The target was an RNA polymerase sigma-70 region 2 domain-containing protein from Planococcaceae, possibly just one domain of it.

Target sequence: MTIDEKLMTGILNREEQALSELYDRYHRILWNIARQNNPDQSVCEQLVTHVFRTVWTKPQDFMQNRKLLAMLIECCQSQNMISTNKI

The binder was a 119-residue nanobody that began as: DVQLVESGGGLVQAGGSLRLSCAASGFNFRFSDMYWGRQAPGKGREWVSGISWMGGITAYAKSVKGRFTISRDNAKNTLYLQMNNLKPEDTALYYCARDSIFDPGIDYWGQGTQVTVSS

Computed backbone of the complex, before any changes:
Amino acid sequence: MTIDEKLMTGILNREEQALSELYDRYHRILWNIARQNNPDQSVCEQLVTHVFRTVWTKPQDFMQNRKLLAMLIECCQSQNMISTNKI
Amino acid sequence: DVQLVESGGGLVQAGGSLRLSCAASGFNFRFSDMYWGRQAPGKGREWVSGISWMGGITAYAKSVKGRFTISRDNAKNTLYLQMNNLKPEDTALYYCARDSIFDPGIDYWGQGTQVTVSS
Repeated sequence: MTIDEKLMTGILNREEQALSELYDRYHRILWNIARQNNPDQSVCEQLVTHVFRTVWTKPQDFMQNRKLLAMLIECCQSQNMISTNKI
Repeated sequence: DVQLVESGGGLVQAGGSLRLSCAASGFNFRFSDMYWGRQAPGKGREWVSGISWMGGITAYAKSVKGRFTISRDNAKNTLYLQMNNLKPEDTALYYCARDSIFDPGIDYWGQGTQVTVSS
């Protein structure tokens, strides 16, 4: 069972520490992906927020027979703008 | 249960500084946007400052921009507001609030800490 599979199982079981560990593993990569296509730092935060919100609310969508990082990147590069600019 | 406890208020002369703290418990602080607000006597609540859950985005009300600095320490589950060059107009009850990225909407507030700025 890979580290990614253990983390996703924890998230499916609503273990918030597993989400924090997933964040620690992948947030820098996801930030860099978001920055490649978006000069606005606020948009980049919204994209990364969308990834972690979606993982938490729909974890089964990330438990497919594919690399987790690839699915996270695809979620990050989605055309849907999710967050409002509350800050 | 969600708990937000503000501290660091007090009486200070105009031009002085204070640092407010907001100790958080009962929720995942890391995944929450955090805010400071204030309420002066006889006035409505005013948004003061906010910081995103990732910490990369900060915003300030026009009346405090350049004088106040918001920050967060996720290891200590604590939100801060550094207030410099305080003015009598800054006199208010200061409170923090959280907005979880999983349940959007500001739904928890602390009881506040009093800041009084004398001329």

Numbering runs sequentially along each chain, not by an antibody scheme. Every structure and outcome here was predicted, and none was checked by experiment.

The site on the target was mostly helical, spanning Glu16 to Asp24 and Gln41 to Trp56, with Asn85 and Ile87 in a nearby loop. Each trial mutated the best design so far, called the incumbent.

Trial 1 made p.Arg30Gln + p.Asp99Glu. Arg30 in CDR1 had formed a salt bridge with target Asp24 and a hydrogen bond to the Ser20 backbone, while Asp99 in CDR3 paired with target Lys86. With both mutations in place, the binder was predicted to outbind the starting design, and it became the incumbent. Gln30 hydrogen-bonded to target Ser20, and Glu99 made no lasting contact. With both salt bridges gone, the contacts did not explain the gain.

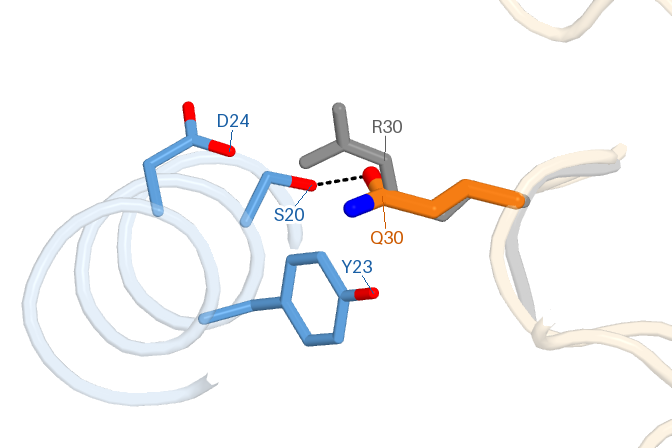
The p.Arg30Gln mutation, old side chain gray and new orange, with target Ser20, Tyr23 and Asp24 in blue. Here and below, any dashes link polar atoms that lie close in one sampled model; some don't hold up in repeat predictions, and the text doesn't count them.

Trial 2 made p.Ser52His + p.Trp53Tyr in CDR2. Ser52 had hydrogen-bonded to target Glu45 and touched Ile87; Trp53 lay against target Tyr23, Val48 and Thr49, hydrogen-bonding to the last. If these were introduced, the prediction ran, binding would weaken sharply. The variant could not be placed reliably on the target. Histidine may have crowded the serine's space, or tyrosine covered too little surface.

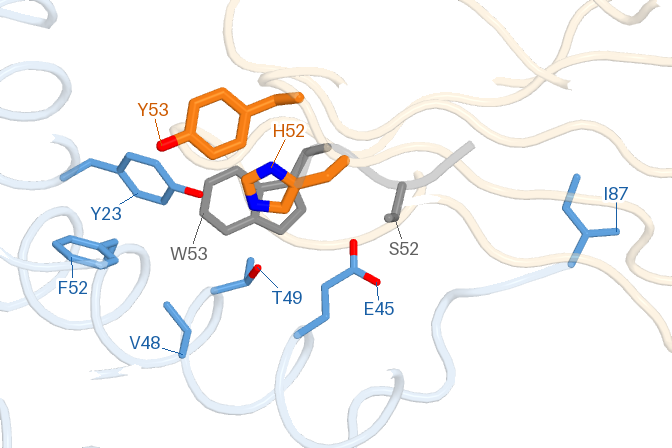
The p.Trp53Tyr + p.Ser52His mutations beside target Tyr23, Glu45 and Thr49.

Trial 3 made p.Gln30Arg + p.Met54Lys. Gln30 had bonded to target Ser20, and Met54 in CDR2 rested against target Trp31, Glu45 and Val48. The pair was expected to weaken binding greatly. No dependable arrangement emerged, though burying lysine's charge beside nonpolar side chains could have been costly.

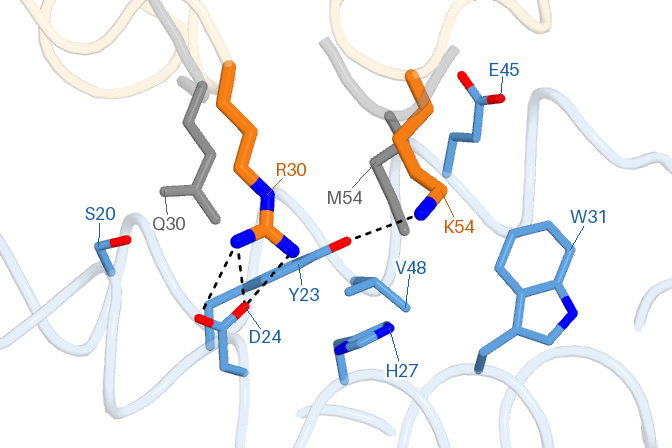
The p.Met54Lys + p.Gln30Arg mutations with target Ser20, Asp24, Glu45 and Val48.

Trial 4 made p.Trp53Phe + p.Met54Pro + p.Phe102Leu. The two CDR2 residues had covered the patch around target Val48, and Phe102 in CDR3 touched target Leu19, Arg53 and Trp56. The variant was predicted to bind far less tightly than the incumbent. Its placement was uncertain, so no single mutation could be blamed.

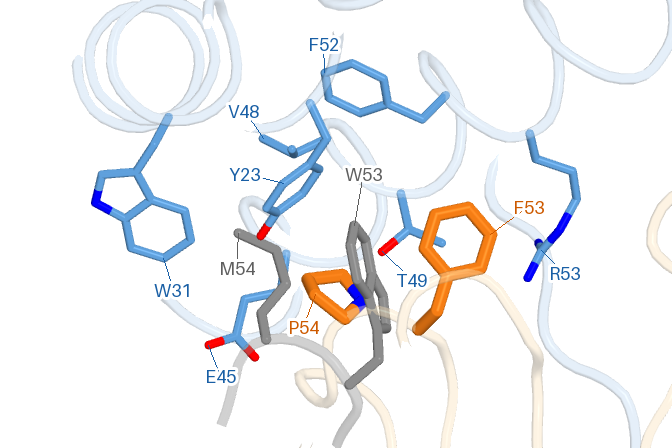
The p.Trp53Phe + p.Met54Pro mutations near target Tyr23, Val48 and Thr49.

Trial 5 made p.Phe31Val + p.Asp33Trp + p.Ser52Val. Phe31 in CDR1 had lain across target Leu19, Ser20 and Tyr23; binder Asp33 and Ser52 touched target Ile87, the serine also bonding to Glu45. The computed consequence was much worse binding. No trustworthy contacts resulted, but valine offers neither phenylalanine's broad ring nor serine's hydroxyl, and either loss might have mattered.

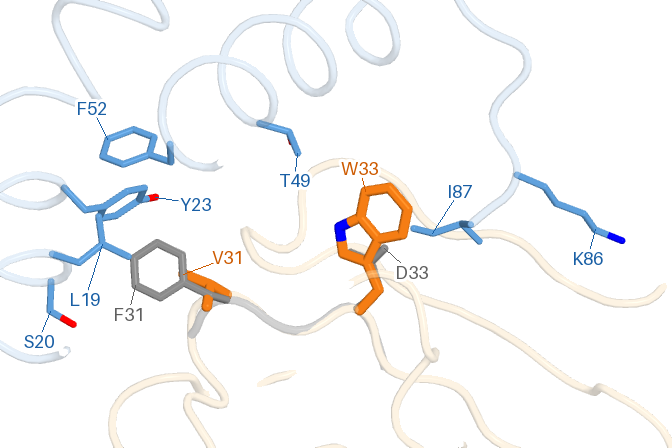
The p.Phe31Val + p.Asp33Trp mutations, overlaid on the earlier design's pose, with target Leu19, Tyr23 and Ile87.

Trial 6 made p.Gln30Arg + p.Phe102Leu. Gln30 had bonded to target Ser20, and Phe102 met target Leu19, Arg53 and Trp56. With these in place, the modelled binder outbound the incumbent and replaced it. Arg30 regained the salt bridge to target Asp24, bonded to Ser20 and leaned on Tyr23. Leu102 touched target Glu16, Leu19 and Trp56, and binder Trp47 reached target Ile87. Charge pairing or a better CDR3 fit may have helped. In hindsight, lysine looked the likelier problem in trial 3.

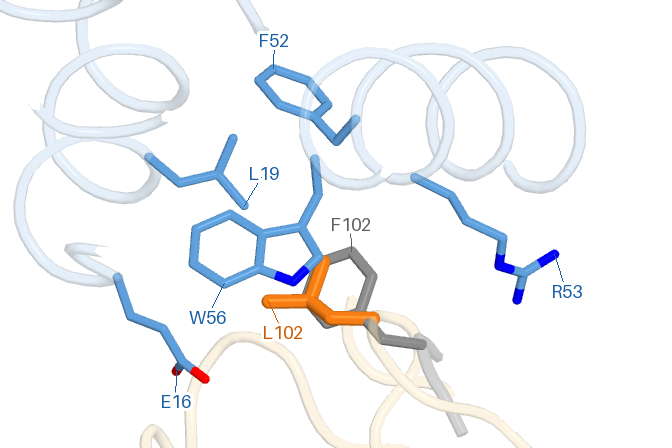
The p.Phe102Leu mutation among target Glu16, Leu19, Arg53 and Trp56.

Trial 7 made p.Arg30Gln + p.Gly50Ala + p.Met54Tyr. Arg30 had held target Ser20, Tyr23 and Asp24, Gly50 in CDR2 grazed target Ile87, and Met54 touched target Trp31, Glu45 and Val48. When these were introduced, predicted binding fell steeply. Gln30 kept only a bond to target Ser20, and Ala50 had no stable partner. Tyr54 hydrogen-bonded to target His27 but left Val48, while binder Tyr35 and Trp47 lost target Ile87. The new bond apparently could not repay these losses.

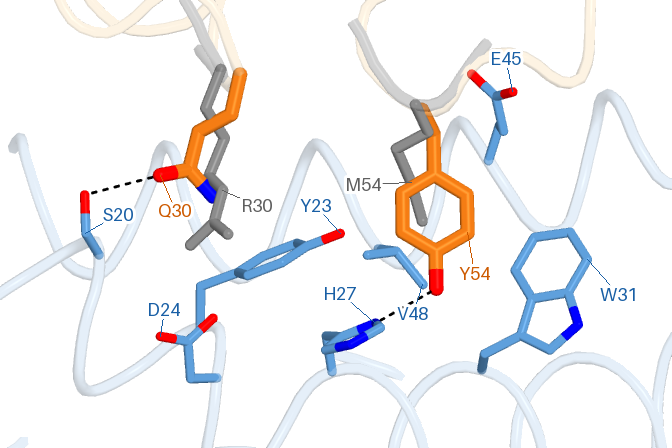
The p.Met54Tyr + p.Arg30Gln mutations with target Ser20, Asp24, His27 and Trp31.

Trial 8 made p.Phe31Thr + p.Ile101Phe. Phe31 had covered target Leu19 and Ser20, and Ile101 in CDR3 made a backbone hydrogen bond to target Arg53. The mutations were expected to weaken binding severely. No reliable complex was found; a lost ring in CDR1 or added bulk in CDR3 could have been responsible.

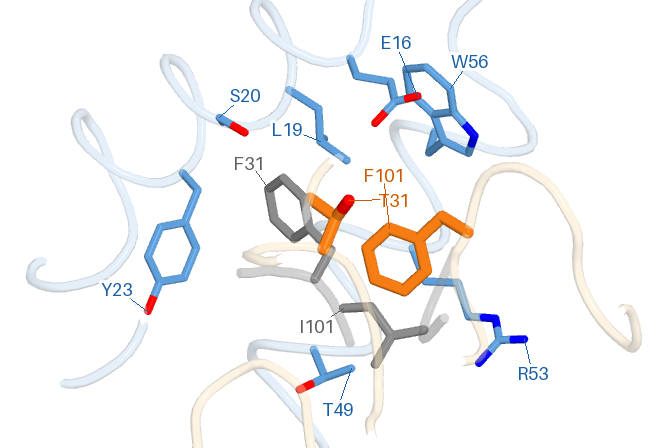
The p.Phe31Thr + p.Ile101Phe mutations beside target Leu19, Ser20 and Arg53.

Trial 9 made p.Asn28Thr + p.Met54Leu + p.Asp107Leu. Asn28 in CDR1 had only brushed target Glu16 and Ser20, Met54 touched target Trp31, Glu45 and Val48, and Asp107 in CDR3 had no regular contact. The variant was predicted to bind more tightly and became the incumbent. Thr28 sat against target Glu16 and hydrogen-bonded to it. Leu54 traded target Trp31 for Tyr23, while Leu107 remained unengaged. The added hydrogen bond and leucine's nonpolar fit were both plausible causes, but neither was isolated.

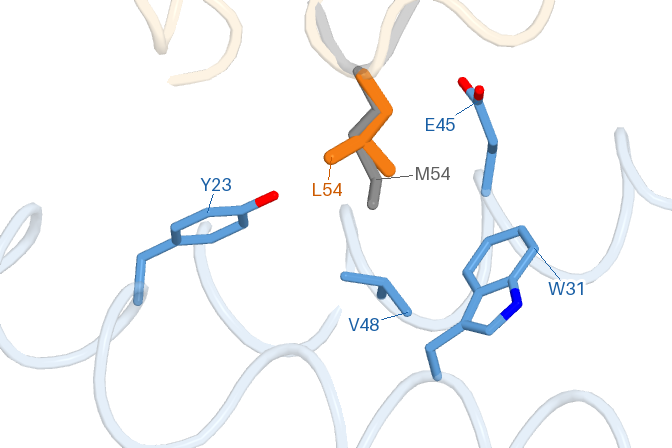
The p.Met54Leu mutation among target Tyr23, Trp31, Glu45 and Val48.

Trial 10 made p.Trp53Phe + p.Leu54Pro. Trp53 had contacted target Tyr23, Thr49 and Phe52, and Leu54 target Tyr23, Glu45 and Val48. With both in place, the binder was computed to fall far short of the incumbent. Phe53 lost target Phe52 and, lacking tryptophan's ring NH, the hydrogen bond to Thr49. Pro54 touched only target Glu45. The centre of the interface was probably left underfilled.

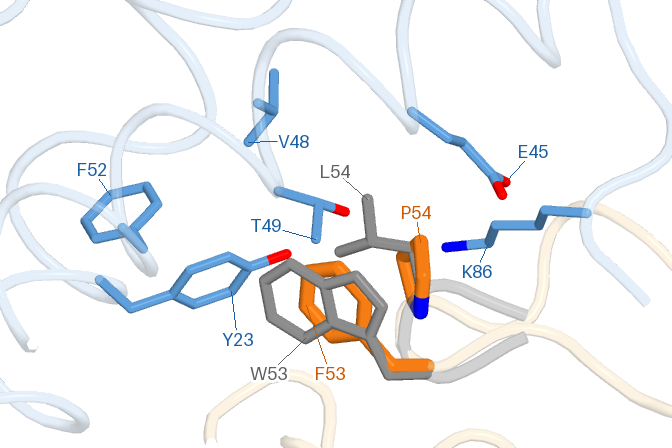
The p.Trp53Phe + p.Leu54Pro mutations with target Tyr23, Glu45, Thr49 and Phe52.

Trial 11 made p.Thr28Ser + p.Leu54Pro + p.Ile57Leu. Thr28 had bonded to target Glu16, Leu54 met target Tyr23, Glu45 and Val48, and Ile57 in CDR2 lay on target Ser42 and Glu45. When these were introduced, predicted binding stayed about the same, and the incumbent remained. Ser28 still bonded to target Glu16, Pro54 touched target Trp31 and Glu45, and Leu57 added target Gln41. Proline was tolerable in this company, which shifted suspicion for trial 10 toward p.Trp53Phe.

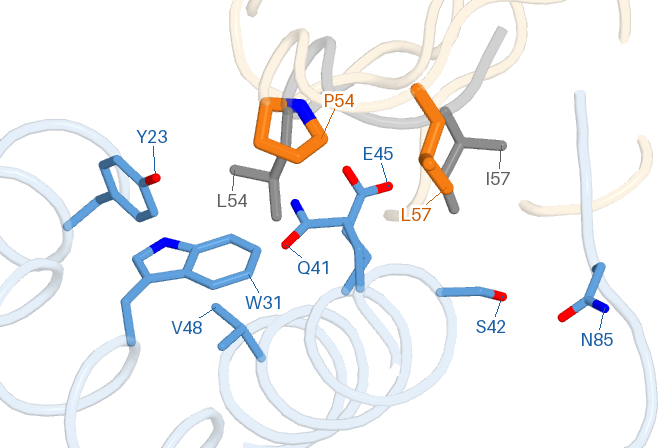
The p.Ile57Leu + p.Leu54Pro mutations near target Trp31, Gln41, Ser42 and Glu45.

Trial 12 made p.Thr28Ile + p.Gly56Asp. Thr28 had hydrogen-bonded to target Glu16, and the backbone of Gly56 in CDR2 to target Gln41 and Glu45. The pair was expected to weaken binding greatly. Ile28 touched target Glu16 without bonding, while Asp56 lost target Gln41 and brought its negative charge close to Glu45. Repulsion and missing hydrogen bonds were likely contributors.

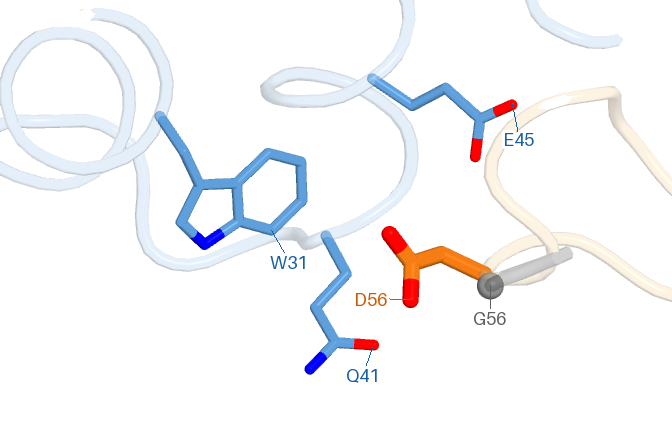
The p.Gly56Asp mutation beside target Trp31, Gln41 and Glu45.

Trial 13 made p.Phe31Ser + p.Tyr35Met in CDR1. Phe31 had rested on target Leu19 and Ser20, and Tyr35 on target Ile87. The modelled consequence was far worse binding, with no settled orientation. Every variant shrinking Phe31 had fared badly, suggesting that its ring mattered, although each carried other mutations.

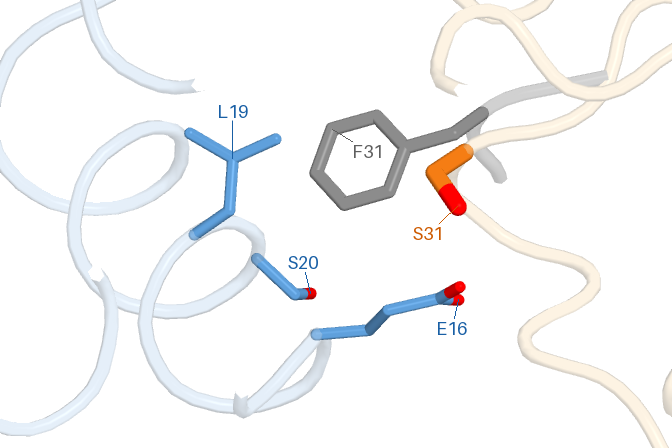
The p.Phe31Ser mutation with target Glu16, Leu19 and Ser20.

Trial 14 made p.Trp53Phe + p.Ile57Leu. Trp53 had spanned target Tyr23, Thr49 and Phe52, and Ile57 target Ser42 and Glu45. The variant was predicted to bind much less tightly than the incumbent. Phe53 retained only target Thr49, without a hydrogen bond, whereas Leu57 sat much as in trial 11. Losing the larger, hydrogen-bonding indole ring was thus the likelier cause.

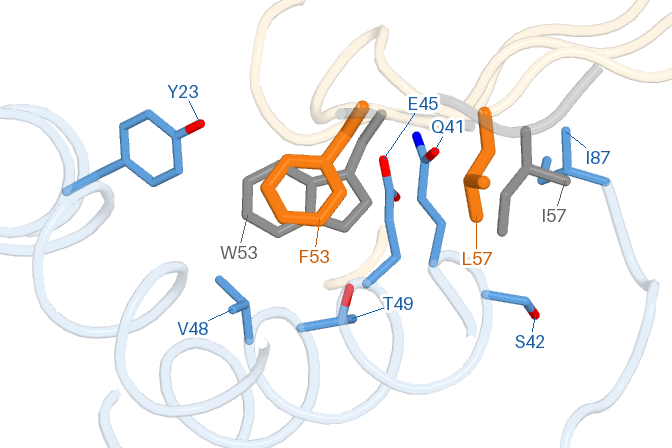
The p.Ile57Leu + p.Trp53Phe mutations near target Tyr23, Ser42, Glu45 and Thr49.

Trial 15 made p.Leu54Arg + p.Leu102Val. Leu54 had touched target Tyr23, Glu45 and Val48, and Leu102 target Glu16, Leu19 and Trp56. With these in place, the binder was predicted to underperform the incumbent badly. Arg54 gained a salt bridge to target Glu45 but lost Tyr23, Val102 reached only target Trp56, and CDR1 shed contacts. Valine may have been too short, or arginine too costly to strip of water.

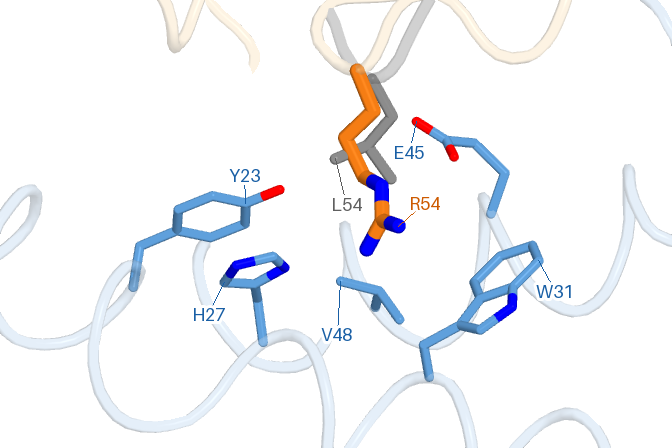
The p.Leu54Arg mutation among target Tyr23, Glu45 and Val48.

Trial 16 made p.Ser52Met + p.Gly55Ala + p.Gly56Asp in CDR2. Ser52 had bonded to target Glu45, which Gly55 skimmed, and the Gly56 backbone bonded to target Gln41 and Glu45. When these were introduced, computed binding dropped sharply. Met52 touched target Glu45 and Ile87 without hydrogen-bonding, Ala55 and Asp56 made no persistent contact, and binder Asp33 came near the like-charged target Glu45. The loop had probably lost its close fit around that glutamate.

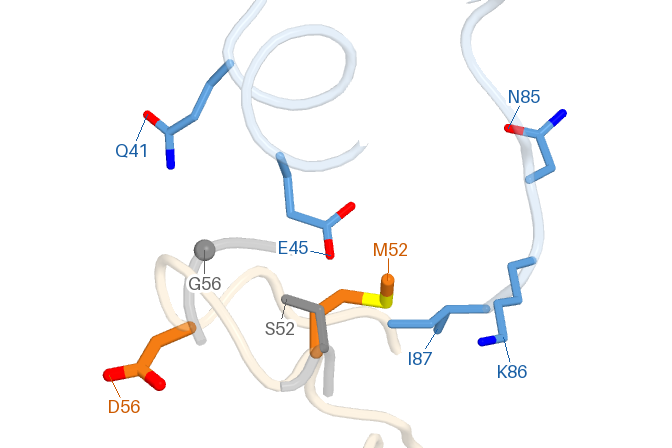
The p.Ser52Met + p.Gly56Asp mutations with target Gln41, Glu45 and Ile87.

The best design came from trial 9 and carried p.Asn28Thr + p.Met54Leu + p.Asp99Glu + p.Phe102Leu + p.Asp107Leu, with binder Arg30 restored. It was predicted to bind far better than the start, through a confidently modelled interface.

Final sequence: DVQLVESGGGLVQAGGSLRLSCAASGFTFRFSDMYWGRQAPGKGREWVSGISWLGGITAYAKSVKGRFTISRDNAKNTLYLQMNNLKPEDTALYYCARESILDPGILYWGQGTQVTVSS

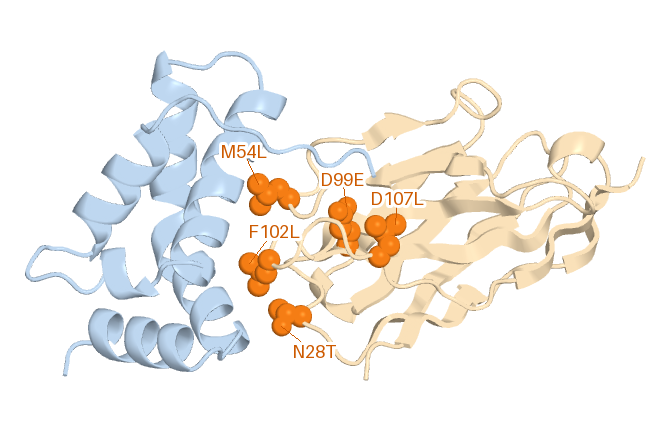
The final complex, target pale blue and binder pale orange, with side chains that differ from the start as orange spheres.

For this target, the predictions favored a CDR2 built around Trp53, covering target Tyr23, Thr49 and Phe52. Beside it, they favored small Ser52 and Gly56 hydrogen-bonding to target Glu45, and aliphatic side chains at binder positions 54 and 57. In CDR1 they favored a hydroxyl at 28 for target Glu16, an aromatic ring at 31 for target Leu19 and, less clearly, arginine at 30 for target Asp24. In CDR3, Leu102 suited target Leu19 and Trp56, while the Ile101 backbone held target Arg53. They disfavored variants that shrank Phe31 or Trp53, enlarged Ser52, or placed a positive charge or tyrosine at 54, an acid at 56 or valine at 102. Because mutations always came in groups, each preference remained an inference.